The target was a bacterial ACR family protein.

Target sequence: MLCGYVYSDAKEVCIKEACVEAEIASTDLEKQQGLMERETLAQDGGMLFVFEEEKVRTFWMKNMRFPLDIIWVDADKRIVDIHENVPPCHGSCPANICEFPVKFVLEVNSGFVERNKIQVGDTLEF

Starting nanobody binder (both chains are numbered sequentially): QVQLVETGGGLVQPGGSLRLSCTASGFSIKDYLMTWYRQAPGKQRELVAVISDDGGVTNYTDSVRGRFTISRDNTKNMVYLQMNSLKPEDTAVYYCNVSVGDSWGQGTQVTVSS

Co-folded model of the target and the binder:
């Protein structure tokens, strides 16, 4: 008998023809945890960070176990910056900085951006 | 409840110095990357400086590099911004924030004018 109730919500997020099933991080706690300490992320998986306001944001790779592509997205769901192949980090970890205001950030496995030829200016659908 | 309170702003002449403080409550900053931002009138809020949780890594926007220094005291739950060689272009409201946080303080006004 399946009585599963505590789930991370997931949402299909597409850029052009490439789609991922993204877990949603919308609370401060969910966003701070992010993908930390995960052993793997499915190739078509990701995490969509949702903010209340369009502001400049900083991220980092503290306690990640695998590299990510970080896709920075404005309130119109348009990609404004991309950080590819960002390595995991432990100890004293640097920030990943986007100088443009964003309302969403999509984290996916490293290589997703290159494989699907995703570029600044592309639009997310979700 | 997360709160961030910025202090230390004021009016200074070009070339002057100020030291901003950020007092955090409702969480311990020791586990988080902390950031100073600023917002000039009619402009978007922009990043100024970041500091890692243990203070071992810092970075700065190009326009302040070499003039501003971010630091932290995790035992006092405070973050600082030492601002030297101030220019009129540094005039803004300065805010601190925790990485990925949606909670903002009221900021502290810095005005650089002769």
């Amino acid at each position: 008998m399946l009585c599963g109730y505590v789930y991370s919500d997931a949402k299909e997020v597409c850029i052009k023809e490439a789609c991922v099933e993204a877990e949603i991080a919308s609370t401060d706690l969910e966003k701070q945890q992010g993908l930390m300490e995960r052993e793997t992320l499915a190739q078509d998986g990701g995490m969509l960070f949702v903010f209340e306001e369009e502001k400049v944001r900083t991220f980092w790779m503290k306690n990640m176990r695998f590299p990510l592509d970080i896709i920075w997205v404005d309130a119109d769901k348009r990609i404004v910056d991309i950080h590819e192949n960002v390595p995991p980090c432990h100890g004293s970890c640097p920030a990943n900085i986007c100088e443009f205001p964003v309302k969403f950030v999509l984290e996916v496995n490293s290589g997703f951006v290159e494989r699907n030829k995703i570029q600044v200016g592309d639009t997310l659908e979700f | 409840q997360v709160q961030l309170v910025e202090t230390g702003g004021g009016l200074v002449q070009p070339g002057g110095s100020l030291r901003l403080s950020c007092t955090a409550s409702g969480f311990s900053i020791k586990d988080y990357l902390m950031t100073w931002y600023r917002q000039a009138p009619g402009k978007q809020r922009e990043l100024v400086a970041v500091i890692s949780d243990d203070g071992g890594v810092t970075n700065y926007t190009d326009s302040v590099r070499g003039r501003f220094t971010i630091s932290r005291d995790n035992t006092k739950n405070m973050v600082y911004l030492q601002m030297n060689s101030l220019k009129p272009e540094d005039t803004a409201v300065y805010y601190c924030n925790v990485s990925v946080g949606d909670s903002w303080g009221q900021g502290t006004q810095v005005t650089v004018s002769s």

Every effect on binding reported here came from calculations on modelled structures rather than from an experiment.

## Variant 1: position 52

With the starting design as the baseline, histidine in place of the binder's Ser52 sharply lowered predicted affinity. The serine, in CDR2, had only grazed the target's Ser92 and Cys93. The variant could not be placed reliably on the target, which suggested too little room for a ring beside this loop. The starting design remained the running best.

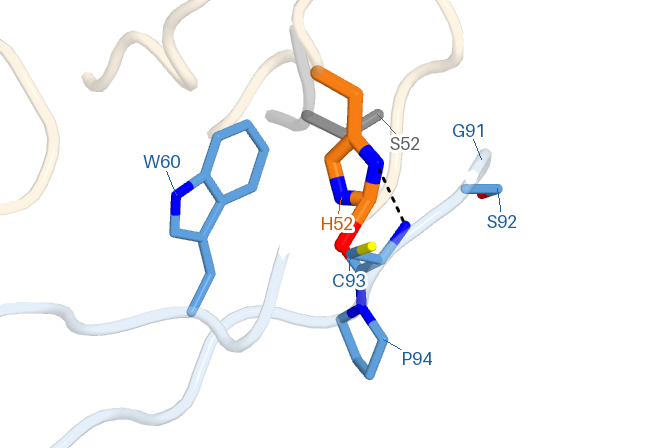
Histidine in place of Ser52 near the target's Trp60 and Gly91 to Pro94, with the old side chain in gray, the new one in orange and target residues in blue. The close-ups each come from a single predicted structure, whose polar contacts are dashed; only those that persist from model to model count as bonds in the text.

## Variant 2: position 31

Our calculations indicated that histidine in place of the binder's Asp31 disfavored complex formation. This CDR1 aspartate had lightly touched the target's Gln32 and Trp60, and histidine kept only the marginal contact with Trp60. So small a change did not clearly explain the loss. The mutation was dropped.

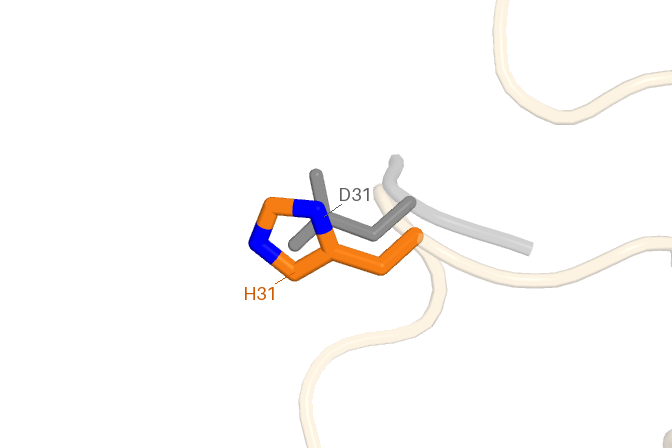
Histidine in place of Asp31, with no target residue close enough to be drawn.

## Variant 3: positions 31, 32, 33 and 50

This variant put arginine in place of the binder's Asp31, leucine in place of Tyr32, arginine in place of Leu33 and tyrosine in place of Val50. There was reason to expect that the set made binding much weaker, and it was discarded.

In CDR1, Tyr32 had rested against the target's Gln32, and Leu33 against Trp60 and Ala95. Val50 in CDR2 had also met the target's Ala95. The variant yielded no dependable model of the complex. Added charge and bulk on this nonpolar patch were plausible causes, but no single mutation could be blamed.

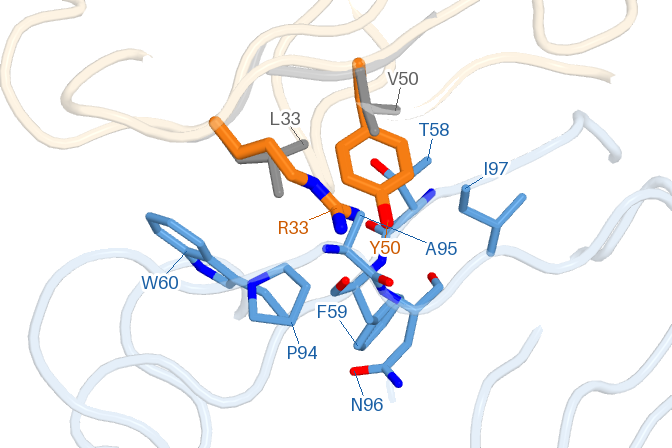
Arginine in place of Leu33 and tyrosine in place of Val50, laid onto the earlier design's pose near the target's Thr58 to Trp60 and Pro94 to Ile97.

## Variant 4: position 101

Relative to the running best, histidine in place of the binder's Gly101 raised predicted affinity. This CDR3 position kept its backbone hydrogen bond to the target's Arg57, while the new ring lay against Asp28 in a target helix. The gain probably came from adding a polar side chain beside an acidic residue where glycine had offered none. The binder's Ser99 also gained a hydrogen bond to the target's Thr58, while Thr35 lost one. His101 was carried forward.

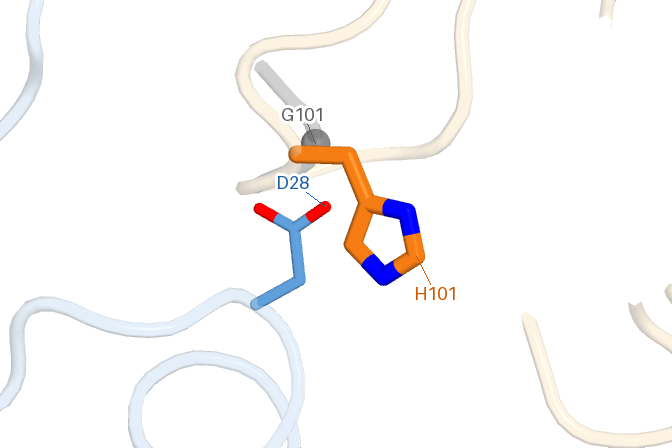
Histidine in place of Gly101 beside the target's Asp28.

## Variant 5: position 57

Calculations indicated that histidine in place of the binder's Val57 favored complex formation. Valine, in CDR2, had lain along the target's Ser92, Cys93 and Pro94. Histidine preserved that contact and added a hydrogen bond to Ser92, so a ring with polar nitrogens appeared to suit this partly polar loop.

In the binder's framework, Tyr37 gained contact with the target's Lys55 and a hydrogen bond to the Val56 backbone. The binder's Arg45 exchanged an unfavorable approach to Lys55 for a salt bridge with the target's Glu53. His57 joined His101 in the running best.

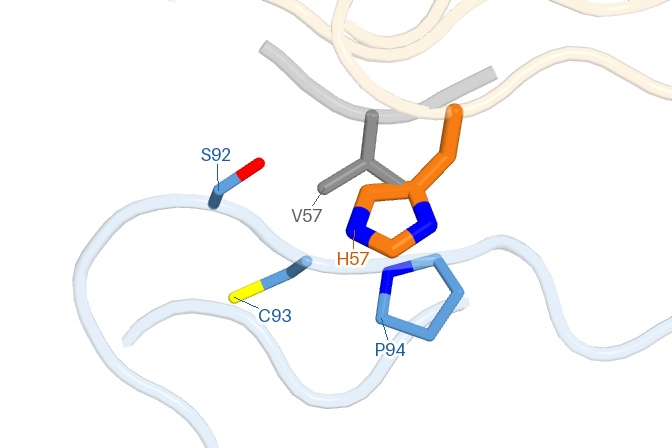
Histidine in place of Val57 beside the target's Ser92, Cys93 and Pro94.

## Variant 6: position 59

Leucine in place of the binder's Asn59 was expected to make binding neither stronger nor weaker. Both side chains at this CDR2 position leaned on the target's Ile97. Leucine was the closer chemical match, but any benefit may have been offset as the binder's Leu47 and Val50 lost contact with the target's Thr58 and Ala95, respectively. Asn59 was retained.

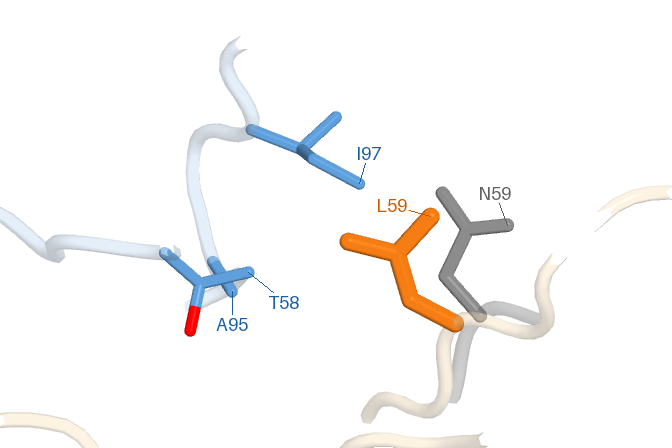
Leucine in place of Asn59 near the target's Thr58, Ala95 and Ile97.

## Variant 7: position 100

Against the running best, phenylalanine in place of the binder's Val100 greatly lowered predicted affinity. The CDR3 valine had nestled against the target's Lys31, Phe51 and Phe59, whereas the ring lay against the more polar Asp28 and Gln32. The binder's Ser99 lost a hydrogen bond to the target's Thr58, and His101 lost contact with Asp28. In this setting, the larger side chain apparently missed the aromatic site and disturbed its neighbors, outweighing contacts gained elsewhere. The variant was set aside.

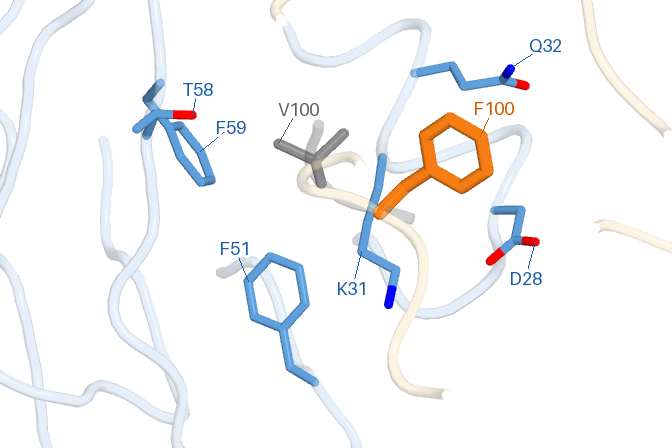
Phenylalanine in place of Val100 among the target's Asp28, Lys31, Gln32, Phe51, Thr58 and Phe59.

## Variant 8: position 53

The calculations showed phenylalanine in place of the binder's Asp53 disfavoring complex formation. This CDR2 aspartate had touched the target's Trp60 and formed a salt bridge with Lys62. Phenylalanine still met both residues and reached Cys93, but it could not pair with the lysine's charge. The extra surface contact seemed a poor exchange for the salt bridge, and Asp53 was kept.

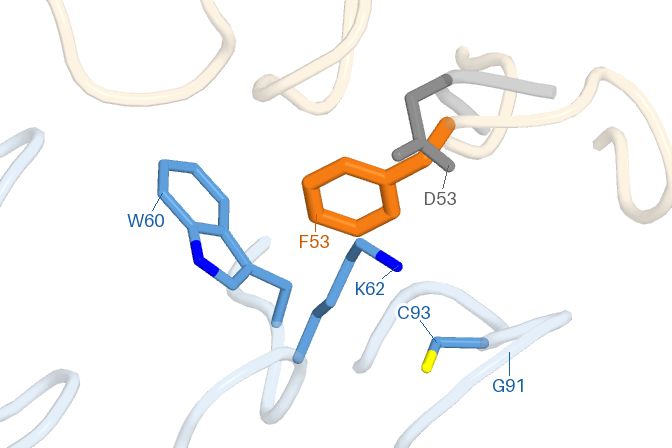
Phenylalanine in place of Asp53 near the target's Trp60, Lys62, Gly91 and Cys93.

## Variant 9: position 54

There was reason to expect weaker binding with leucine in place of the binder's Asp54. The aspartate, also in CDR2, had sat against the target's Ser92 and hydrogen-bonded to it. Leucine, with no polar side-chain atoms, lost both interactions and merely brushed Gly91, which probably accounted for the decline. The running best was unchanged.

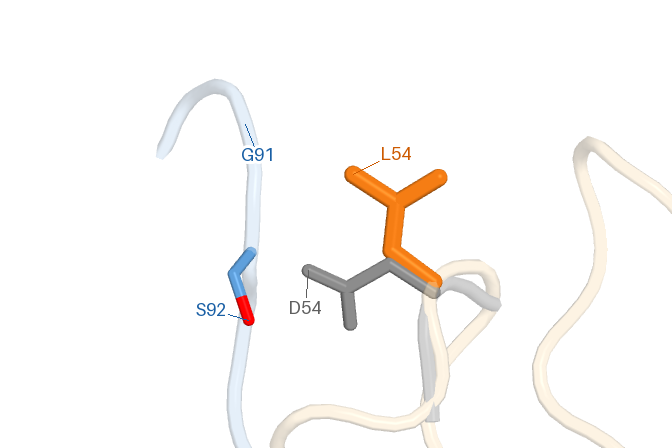
Leucine in place of Asp54 near the target's Gly91 and Ser92.

## Variant 10: positions 32, 50, 99 and 100

This variant combined lysine in place of the binder's Tyr32, proline in place of Val50, alanine in place of Ser99 and phenylalanine in place of Val100. With the running best as the baseline, the set raised predicted affinity, and all four mutations were carried forward.

Lys32 kept the tyrosine's contact with the target's Gln32, and Pro50 met the target's Ala95 and Ile97 rather than Thr58 and Ala95. Ala99 gave up the serine's hydrogen bonds to the target's Thr58, although the binder's Thr35 regained its own. The framework interactions gained in variant 5 were lost.

Unlike in variant 7, Phe100 settled against the target's aromatic Phe49, Phe59 and Trp60, as well as Lys31 and Gln32. The accompanying mutations, perhaps the smaller Ala99 next door, may have let the ring fit, but the gain could be credited only to the combination.

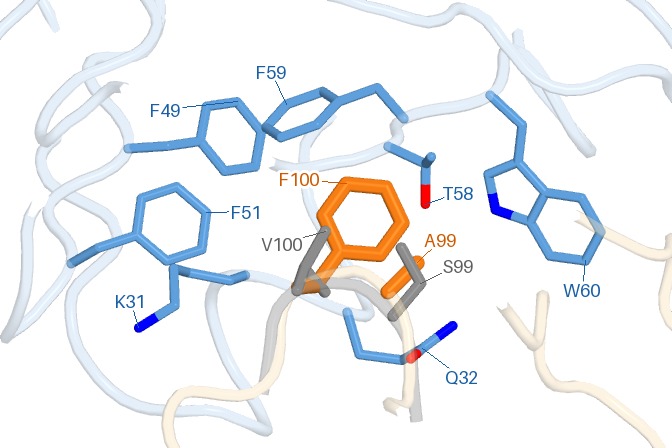
Phenylalanine in place of Val100 and alanine in place of Ser99 near the target's Lys31, Gln32, Phe49, Phe51 and Thr58 to Trp60.

## Variant 11: position 35

Our calculations indicated that isoleucine in place of the binder's Thr35 disfavored complex formation. The CDR1 threonine had hydrogen-bonded to the target's Thr58, which isoleucine could only rest against. The binder's Leu33 also lost contact with Thr58, and Phe100 with the target's Phe49. The missing hydroxyl and added bulk probably cost more than several framework gains returned, and Thr35 was kept.

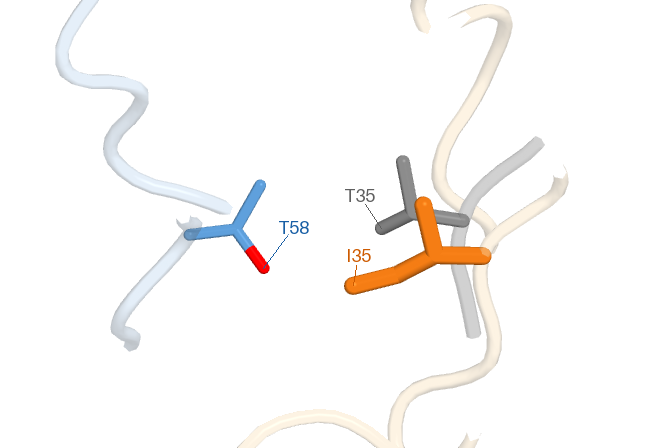
Isoleucine in place of Thr35 beside the target's Thr58.

## Variant 12: positions 32, 53, 59 and 100

The mutations were asparagine in place of the binder's Lys32, glutamate in place of Asp53, tyrosine in place of Asn59 and tyrosine in place of Phe100. Together they were expected to make binding weaker, and none was adopted.

Asn32 hydrogen-bonded to the target's Gln32, and Glu53 kept the salt bridge to Lys62 while fitting less closely against it. Tyr59 made fuller contact with the target's Ile97, and Tyr100 added a hydrogen bond to the Trp60 backbone. These mostly favorable contacts did not explain the decline.

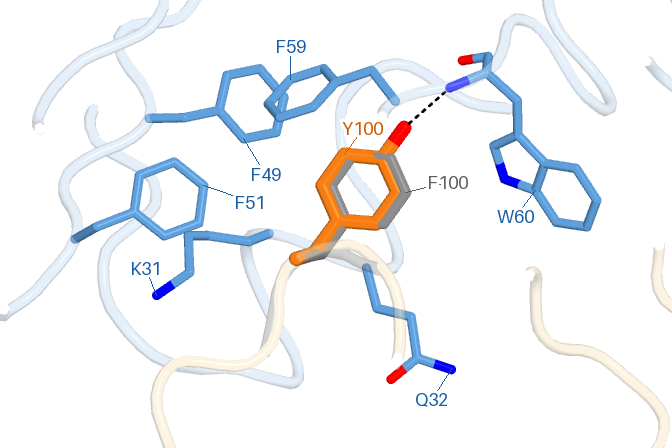
Tyrosine in place of Phe100 near the target's Lys31, Gln32, Phe49, Phe51, Phe59 and Trp60.

## Variant 13: position 33

Compared with the running best, valine in place of the binder's Leu33 lowered predicted affinity by a wide margin. The CDR1 leucine had spanned the target's Thr58, Phe59, Trp60 and Ala95, whereas valine reached only the last two. Losing a single carbon apparently left this largely nonpolar site underfilled. Leu33 stayed.

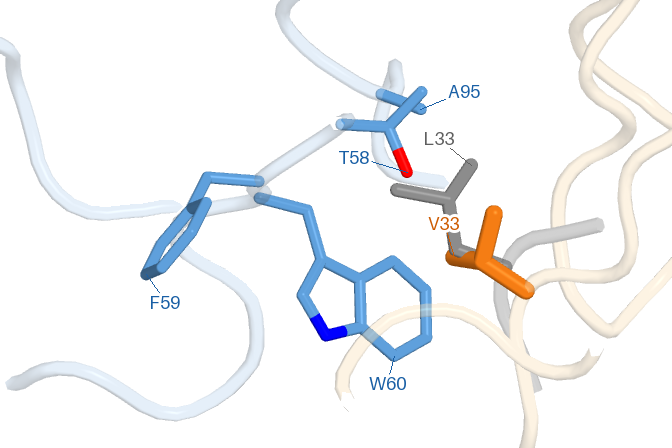
Valine in place of Leu33 near the target's Thr58, Phe59, Trp60 and Ala95.

## Variant 14: position 100

According to the calculations, aspartate in place of the binder's Phe100 strongly disfavored complex formation. Aspartate still touched the target's Lys31 and Phe59 but lost Gln32, Phe49 and Trp60, and it formed no salt bridge with the lysine. The binder's Thr35 also lost its hydrogen bond to the target's Thr58. A short, charged side chain was probably ill suited to these aromatic surroundings, and Phe100 was retained.

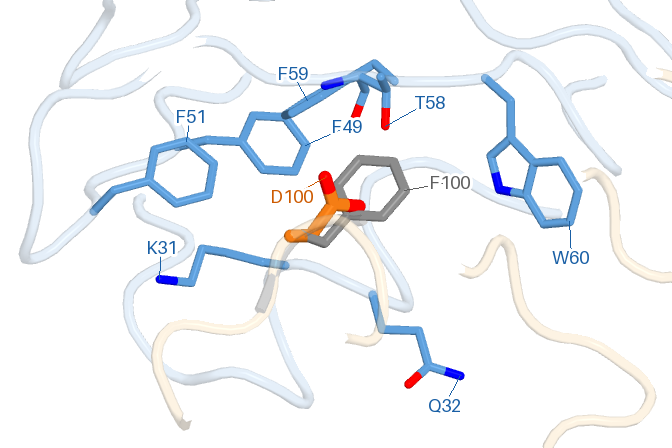
Aspartate in place of Phe100 near the target's Lys31, Gln32, Phe49, Phe51 and Thr58 to Trp60.

## Variant 15: positions 50, 53, 54 and 57

This variant carried arginine in place of the binder's Pro50, tyrosine in place of Asp53, leucine in place of Asp54 and threonine in place of His57. There was reason to expect far weaker binding, and the set was rejected.

No trustworthy binding arrangement emerged. These CDR2 mutations replaced the side chains that had paired with the target's Lys62 and Ser92, and put a long, charged residue where proline had met Ala95 and Ile97. Leu54 had already been unfavorable alone, but the individual contributions here could not be separated.

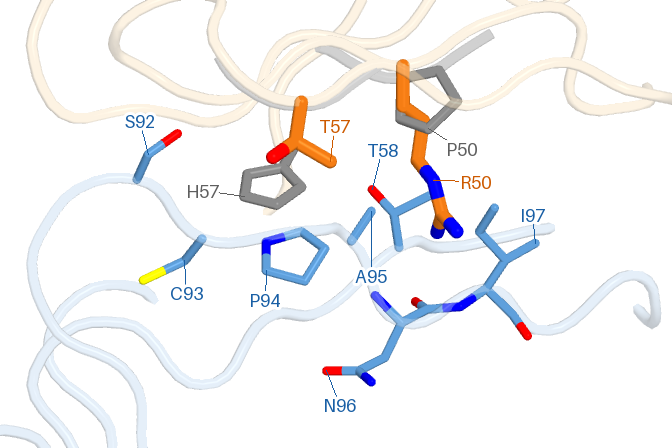
Arginine in place of Pro50 and threonine in place of His57, laid onto the earlier design's pose near the target's Thr58 and Ser92 to Ile97.

## Variant 16: position 53

Taking the running best as the baseline, tyrosine in place of the binder's Asp53 greatly lowered predicted affinity. The ring touched the target's Trp60, Lys62 and Gly91, but the salt bridge to Lys62 disappeared, as did contact between the binder's Leu33 and the target's Thr58. New polar interactions from the binder's Ser52 and Asp102 did not compensate. As in variant 8, the position appeared to need charge more than bulk, and Asp53 remained.

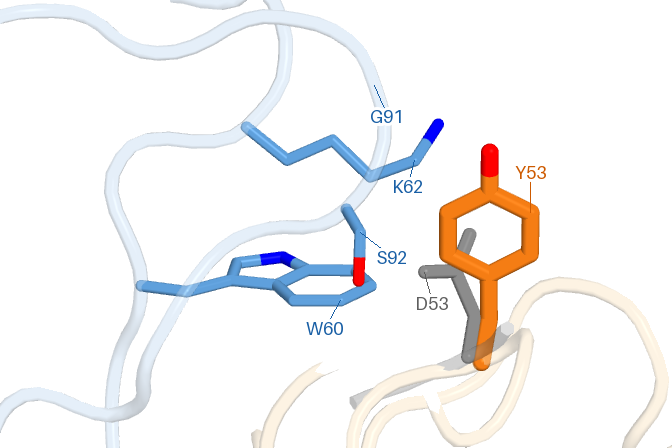
Tyrosine in place of Asp53 near the target's Trp60, Lys62, Gly91 and Ser92.

## Variant 17: position 100

Our calculations indicated that tyrosine in place of the binder's Phe100 was essentially neutral toward complex formation. Tyrosine kept the same target neighbors and added a hydrogen bond to the Trp60 backbone, perhaps just repaying the cost of removing its hydroxyl from water. This suggested that the decline in variant 12 involved the other mutations. Phe100 stayed in the running best.

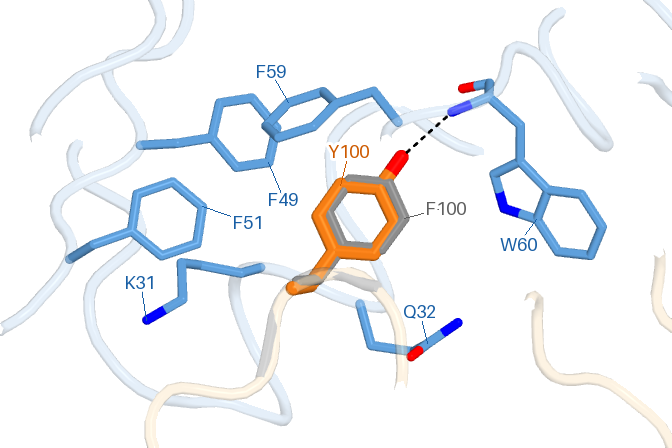
Tyrosine in place of Phe100 among the target's Lys31, Gln32, Phe49, Phe51, Phe59 and Trp60.

## Variant 18: positions 31, 52, 53 and 100

The variant had glycine in place of the binder's Asp31, phenylalanine in place of Ser52, threonine in place of Asp53 and tyrosine in place of Phe100. The combination was expected to make binding much weaker and was not kept.

Its position on the target could not be modelled with confidence. Tyr100 had been tolerated alone, and Asp31 had made only glancing contacts. Likelier causes were the ring at position 52, echoing variant 1, and the loss of the acidic partner for the target's Lys62, although neither was isolated here.

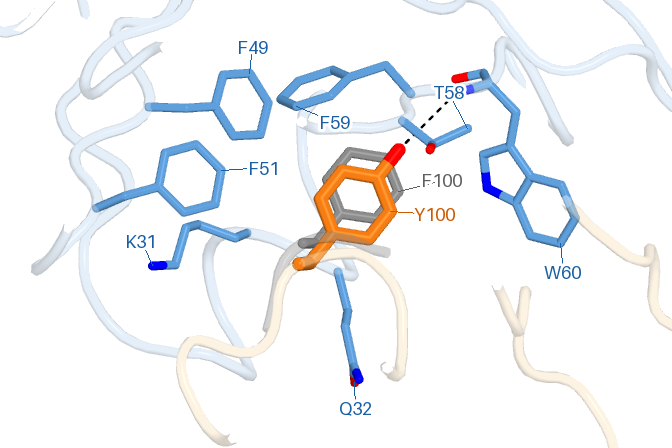
Tyrosine in place of Phe100 near the target's Lys31, Gln32, Phe49, Phe51 and Thr58 to Trp60.

## Overall result

The best design was variant 10, which differed from the start by Lys32, Pro50, His57, Ala99, Phe100 and His101. Its interface was modelled with confidence, and its predicted binding was far stronger than that of the starting design.

Final sequence: QVQLVETGGGLVQPGGSLRLSCTASGFSIKDKLMTWYRQAPGKQRELVAPISDDGGHTNYTDSVRGRFTISRDNTKNMVYLQMNSLKPEDTAVYYCNVAFHDSWGQGTQVTVSS

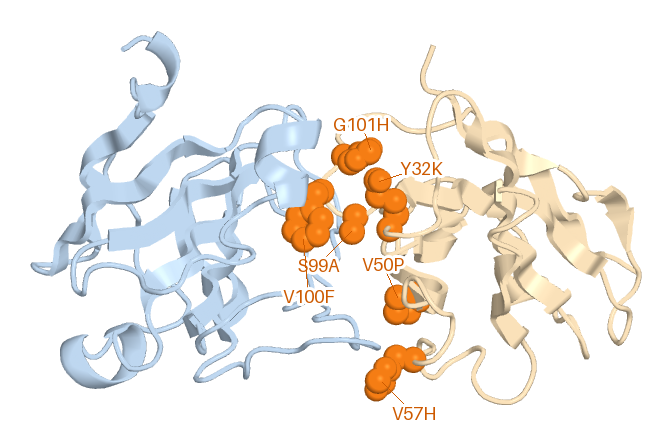
The whole final complex, with the target in pale blue, the binder in pale orange and the side chains that differ from the start as orange spheres.

The predictions favored a binder with a well-fitted nonpolar center around the target's Phe59 and Trp60. This called for the reach of leucine at binder position 33 and for phenylalanine or tyrosine at position 100, although the ring was favorable only alongside Lys32, Pro50 and Ala99.

Around that center, the predictions favored specific polar partners: the binder's Asp53 for the target's Lys62, Asp54 and His57 for Ser92, Thr35 for Thr58, and His101 beside Asp28. The binder's Asp102, never varied, supplied a salt bridge to the target's Lys31, while position 59 accepted asparagine or leucine.

The predictions argued against a ring at binder position 52, histidine at 31, a shorter side chain at 33, aspartate at 100, and trading the polar groups at 35, 53 or 54 for hydrophobic bulk.